The target is a WYL domain-containing protein from the Parcubacteria group.

Target sequence: MSKCKYKNMNYTTLETIKKAGRSRIILRIIYTEKDGVNEGWRHIEPYSLSGDGNNYALFAWDIEKGGIRRFTLSRIDDVELTAKTFIPRYPVEIL

Starting binder: FDKNELVDLYQQFKADAAELLGDDGEPTPETRALPEEYMDRVRALTGVQDQHALAALIQQAMEERRRQ

This is the structural model for those sequences.
């Protein structure tokens, strides 16, 4: 039986986001826009998660674009902790 | 200032932001303006000007309300 390559992607992404929120760590992500465009790695400051069970949205500051955004977790293709921290612009509600 | 009013202002900002950011596109003039309007209101309420100090103040007020 072949291994499932898609197991637990949202779970791993969610746990990485939670760690970054608790520790005020800048994340880098790969994100696929609604129209399918992917601009490569970008850096964000994560602030809160909203939604239910399987439909989380991440409220974040997009460092490269200089503004607030919501990111749909299912379109976050990859996420990594960086070595840098941030000083919050908004309350951090990710515990 | 009233800590509950401060938390209510922040919660209203998040609700307004969620509606505005419903489509997850690039920042727009509107998505850049909303945080500034919110910041003006919390600065007027608290007398605190620094955004990072305000974020910490709101965080503390939210934690206090949650523990009650």
């Amino acid at each position: 039986m072949s291994k499932c390559k898609y197991k637990n992607m949202n779970y791993t992404t969610l746990e990485t986001i939670k760690k970054a929120g608790r520790s005020r760590i800048i994340l880098r992500i790969i994100y696929t826009e609604k129209d399918g465009v992917n601009e490569g790695w970008r850096h964000i400051e994560p602030y809160s998660l909203s939604g239910d069970g399987n439909n989380y949205a991440l409220f974040a500051w997009d460092i490269e674009k200089g503004g607030i955004r919501r990111f749909t977790l299912s379109r976050i293709d990859d996420v990594e902790l960086t070595a840098k921290t941030f000083i919050p612009r908004y309350p951090v509600e990710i515990l | 200032f009233d800590k509950n009013e401060l938390v209510d202002l922040y919660q209203q900002f998040k609700a307004d932001a969620a509606e505005l950011l419903g489509d997850d596109g690039e920042p727009t003039p509107e998505t850049r303006a909303l945080p500034e309007e919110y910041m003006d209101r919390v600065r007027a309420l608290t007398g605190v000007q620094d955004q990072h100090a305000l974020a910490a103040l709101i965080q503390q007020a939210m934690e206090e309300r949650r523990r009650q």

All structures and effects on binding described here are a model's predictions, plausible but not measured.

## Variant 1: D24G

The binder substitution D24G ranks worse than the starting design, our first reference. In the binder's loop, D24 hydrogen-bonds to and packs against target Y31 and forms a salt bridge with target R75. Glycine gives these up and only grazes target R70, a loss that seems to outweigh removing a negative charge near target E33.

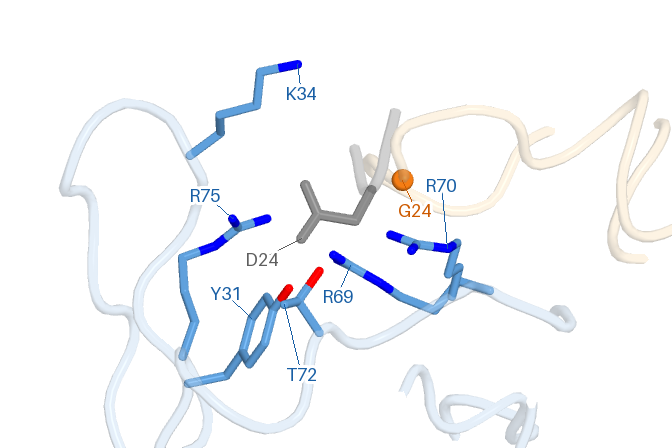
D24G beside target Y31, R70 and R75, with the old side chain gray, the new one orange and target residues blue. These views use one predicted model apiece and draw its polar contacts as dashes; the text goes by what most predictions agree on, which may be fewer bonds.

## Variant 2: F13E, A18S, D24S

Together, F13E, A18S and D24S lower predicted affinity. In helix 1, F13 rests against target F59 and Y90, an aromatic surface that the charged glutamate scarcely reaches. Binder S18 picks up target F59, but S24 loses the aspartate's bonds to target Y31 and R75. Either loss could contribute.

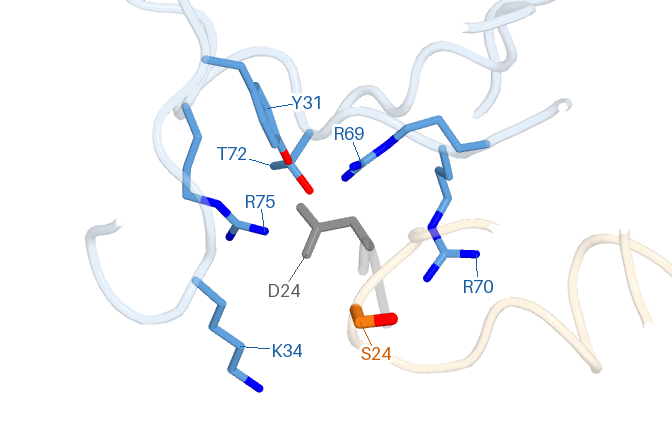
D24S with target Y31, R69, R70 and R75.

## Variant 3: G25A

G25A ranks worse. The backbone of binder G25 hydrogen-bonds to target R69, and with alanine that bond disappears. Glycine allows backbone angles that other residues resist, so even a methyl group may reshape this loop.

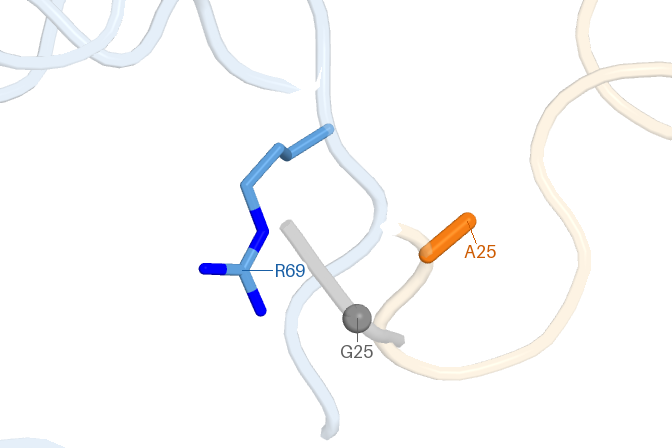
G25A next to target R69.

## Variant 4: Q11R, A17L, D24G

Predicted affinity falls with Q11R, A17L and D24G. Binder position 11 makes no lasting target contact with either side chain. Leucine at 17 reaches target I68 and Y90, but binder F13 loses target F59, and G24 again gives up the aspartate's bonds. The added packing does not rescue the combination.

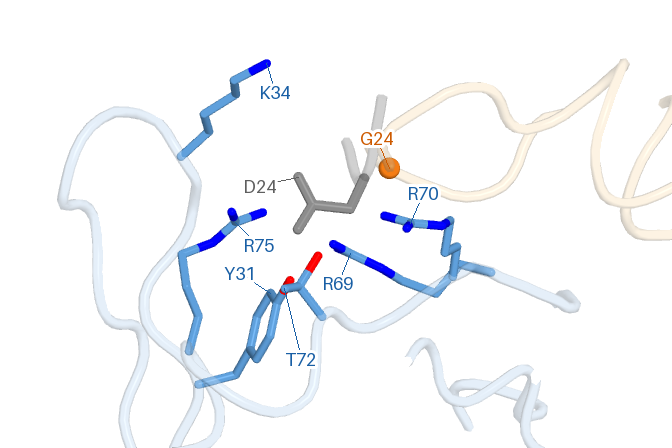
D24G with target Y31, R70 and R75.

## Variant 5: L21I

L21I ranks below the reference. Binder L21, in helix 1, lies against target F59, I68, R69 and R70; isoleucine keeps all but I68. The two side chains are equal in size, so branching closer to the backbone probably makes the poorer fit.

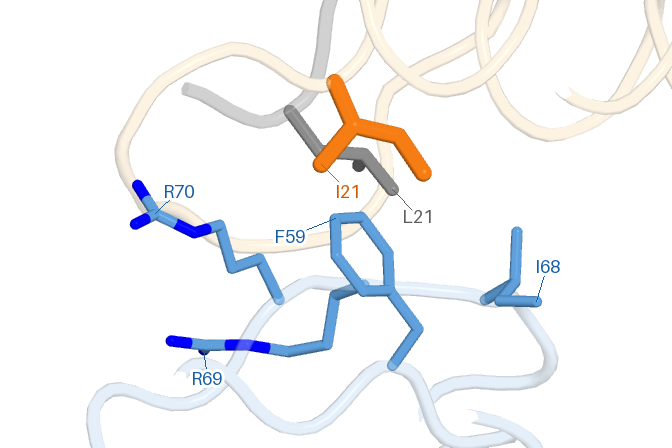
L21I among target F59, I68, R69 and R70.

## Variant 6: D23E, P35Y, A55L

With D23E, P35Y and A55L, predicted affinity is far lower. Binder E23 keeps the salt bridge to target K34. In helix 2, tyrosine at 35 trades target I68 for R89 and Y90, while leucine at 55 in helix 3 spreads across target P88 to P91. Meanwhile binder L21 loses target F59 and I68. Two larger side chains around target Y90 may push the binder out of position.

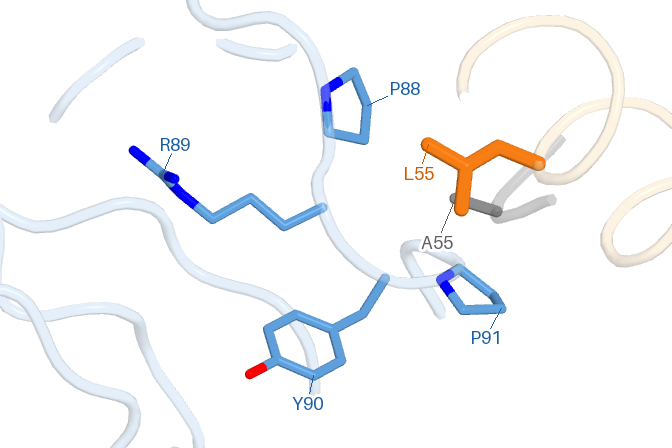
A55L against target P88, R89, Y90 and P91.

## Variant 7: G25K

G25K ranks worse. Like alanine, lysine loses the backbone hydrogen bond to target R69, and it gains no firm contact in return. Its positive charge may also be a poor match for that arginine.

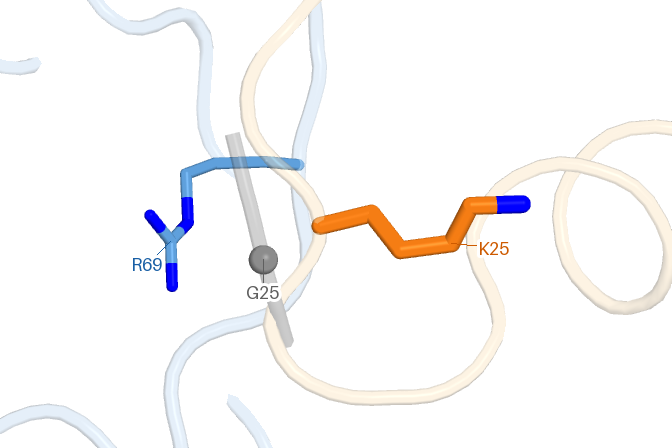
G25K next to target R69.

## Variant 8: K14Y

K14Y ranks far worse. Binder K14, in helix 1, forms a salt bridge with target E93. Tyrosine instead lies against target S48, F59 and Y90, while binder F13 loses F59 and binder H52 loses target I87. The new packing apparently cannot repay the lost charge pair and disturbed contacts.

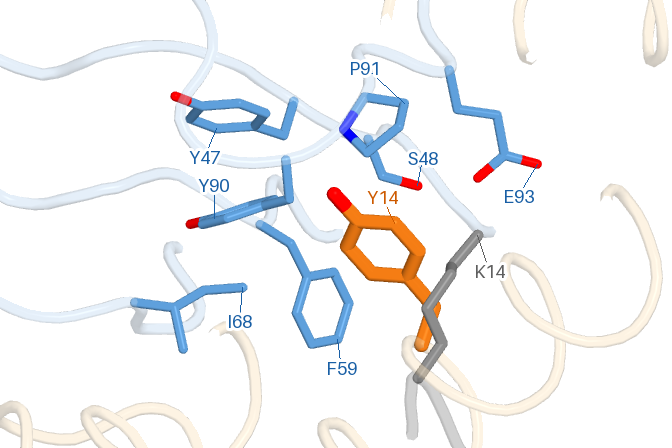
K14Y with target S48, F59, Y90 and E93.

## Variant 9: K14E, L21V, D23A

Combining K14E, L21V and D23A gives lower predicted affinity. Binder V21 keeps leucine's partners, but E14 turns attraction to target E93 into likely repulsion, and A23 loses the salt bridge to target K34. The charge changes are plausible causes, though neither is isolated.

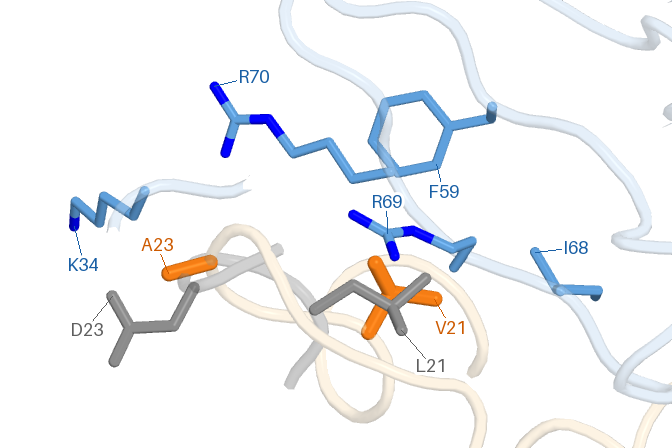
L21V and D23A with target K34, F59, I68, R69 and R70.

## Variant 10: G25E, P35E, Q59E

Predicted affinity is higher with G25E, P35E and Q59E, and this variant becomes the reference. Binder E35 keeps proline's contact with target I68 and adds a hydrogen bond to target Y90. In helix 3, E59 retains glutamine's contacts with target P91 and the V92 backbone, and its charge adds a salt bridge to target R24.

Binder E25 loses the backbone bond to target R69, as alanine and lysine did, although neighboring E26 now pairs with that arginine. Losing the bond is evidently tolerable in this combination, but no substitution can take the credit alone.

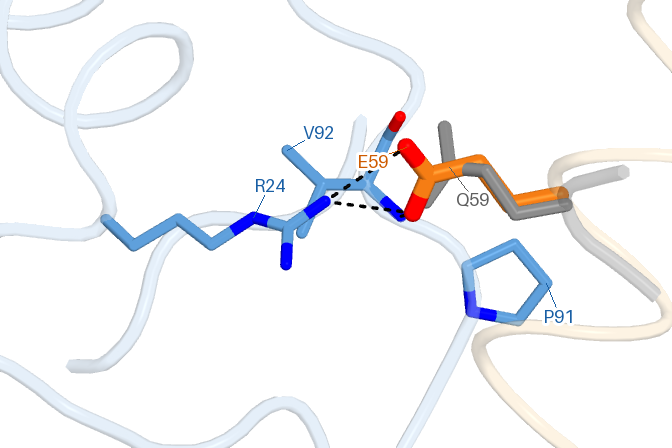
Q59E with target R24, P91 and V92.

## Variant 11: F13N

F13N ranks worse than the new reference. Binder F13 now packs against target F59, I68 and Y90, whereas the small, polar asparagine holds no lasting contact. As variant 2 suggested, this patch seems to need a large nonpolar partner.

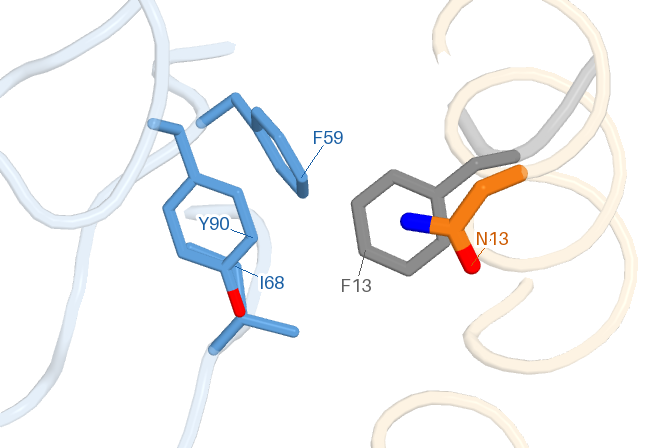
F13N with target F59, I68 and Y90.

## Variant 12: E35D, A55I, R66N

E35D, A55I and R66N lower predicted affinity sharply. The shorter binder D35 still hydrogen-bonds to target Y90 but no longer reaches I68. Isoleucine at 55 adds contact with target R89, while binder position 66 stays off the interface. Lost reach at 35 and crowding at 55 are both possible explanations.

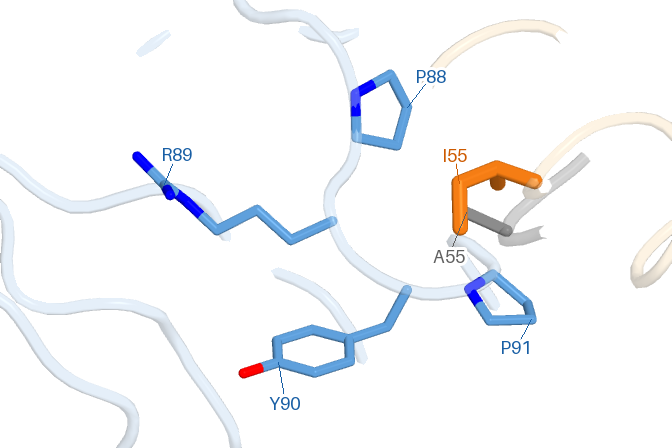
A55I against target P88, R89 and Y90.

## Variant 13: A17S, P27A, E35I

The variant carrying A17S, P27A and E35I ranks worse. Binder position 17 remains marginal, and alanine at loop position 27 loses proline's contact with target K65. Isoleucine at 35 keeps target I68 but cannot hydrogen-bond to Y90. Aspartate and isoleucine thus each preserve only part of glutamate's role.

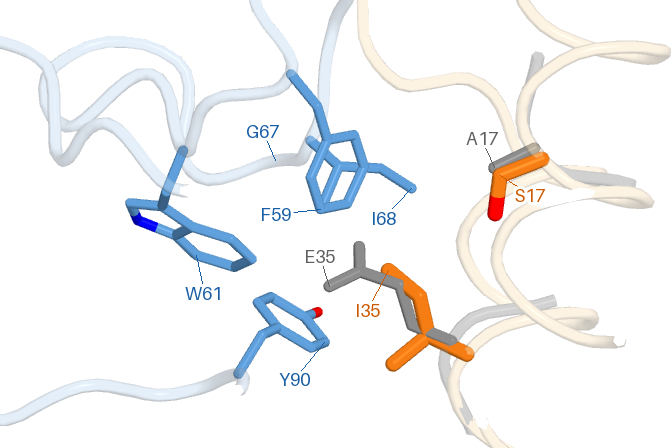
E35I and A17S with target F59, I68 and Y90.

## Variant 14: Y10V

Predicted affinity is far lower with Y10V. Binder Y10, in helix 1, lies against target Y90 and P91, while valine only brushes P91. A long aromatic side chain probably spans a gap that valine leaves open.

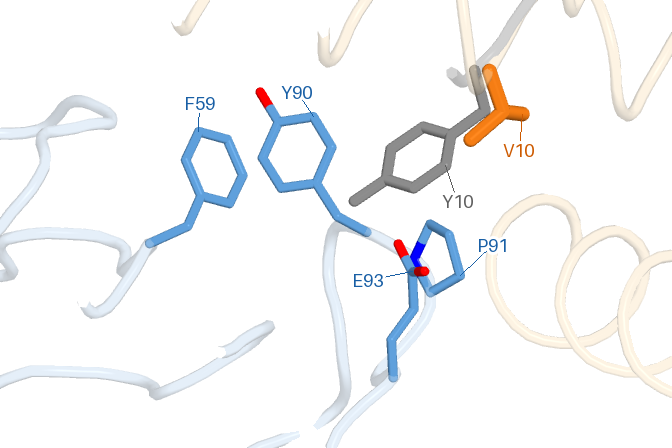
Y10V with target Y90 and P91.

## Variant 15: D24G, T28S, E59Q

D24G, T28S and E59Q leave the ranking about the same, and the reference stays. Binder G24 sheds its contacts with target Y31 and R75 but keeps a backbone bond to R69, which this reference already has. Binder position 28 has no lasting contact, and Q59 replaces the salt bridge to target R24 with a hydrogen bond. Opposing effects could be cancelling.

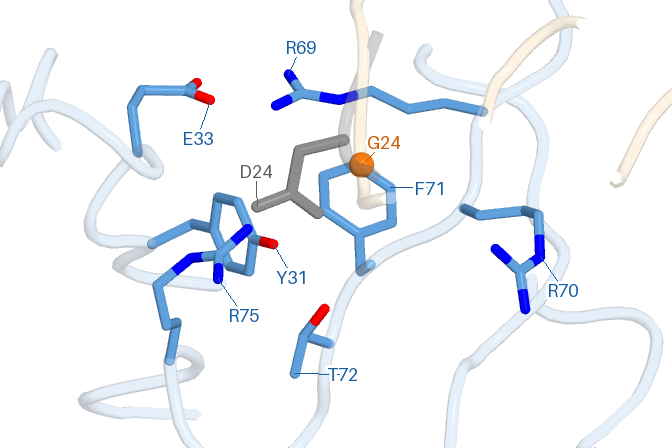
D24G with target Y31, E33, R69 and R75.

## Variant 16: D24G

D24G alone ranks better and is carried forward into the reference. Binder G24 keeps the backbone bond to target R69, adds one to the backbone of R70, and removes the negative charge near target E33.

The same substitution ranked worse in variant 1, where glycine made neither bond. With G25E, P35E and Q59E present, the loop seems able to settle against the target's strand. The comparison with variant 15 also suggests that T28S, E59Q or both carry a cost.

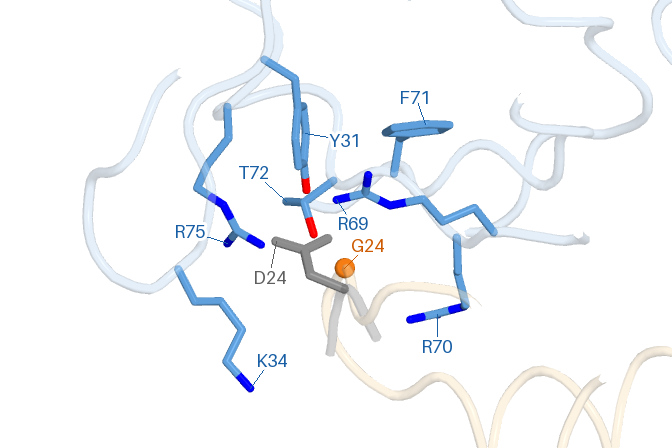
D24G with target Y31, R69, R70 and R75.

## Variant 17: E35A, A55M, E59Q

E35A, A55M and E59Q rank far worse together. Binder A35 loses target I68 and the hydrogen bond to Y90, and Q59 loses target R24 and P91. Methionine at 55 extends to target P91, but binder Y10 loses target Y90, and binder F13 and L21 lose target I68. Crowding may again add to the loss of polar contacts.

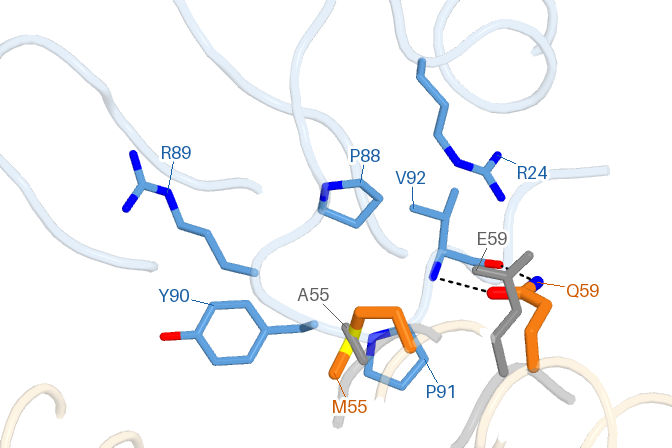
A55M and E59Q with target R24, Y90, P91 and V92.

## What this target wants from a binder

The best design is variant 16, which carries D24G, G25E, P35E and Q59E and ranks far better than the start.

Final binder: FDKNELVDLYQQFKADAAELLGDGEEPTPETRALEEEYMDRVRALTGVQDQHALAALIEQAMEERRRQ

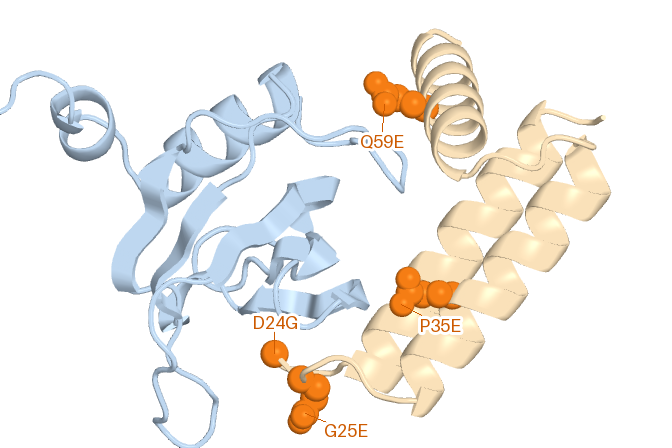
The final complex, with the target pale blue, the binder pale orange and the side chains that differ from the start as orange spheres.

The predictions favor large aromatic side chains at binder positions 10 and 13 and leucine at 21, together covering target F59, I68, Y90 and P91. Around that core they favor complementary polar groups: lysine at 14 for target E93, glutamate at 59 for target R24, and glutamate at 35, which reaches both target I68 and Y90. The two glutamates were only tested alongside other changes, so their individual value is less certain.

In the binder's loop, glycine at 24 is favored where its backbone can bond to target R69 and R70; in the starting context, aspartate does better. Alanine is the safest choice at binder position 55, since every larger residue came in a variant ranking far worse, though always with a change at 35 as well.

The predictions argue against shrinking the binder's aromatic residues, replacing its K14, putting alanine or lysine at 25, and adding bulk around target Y90 simply to gain contacts.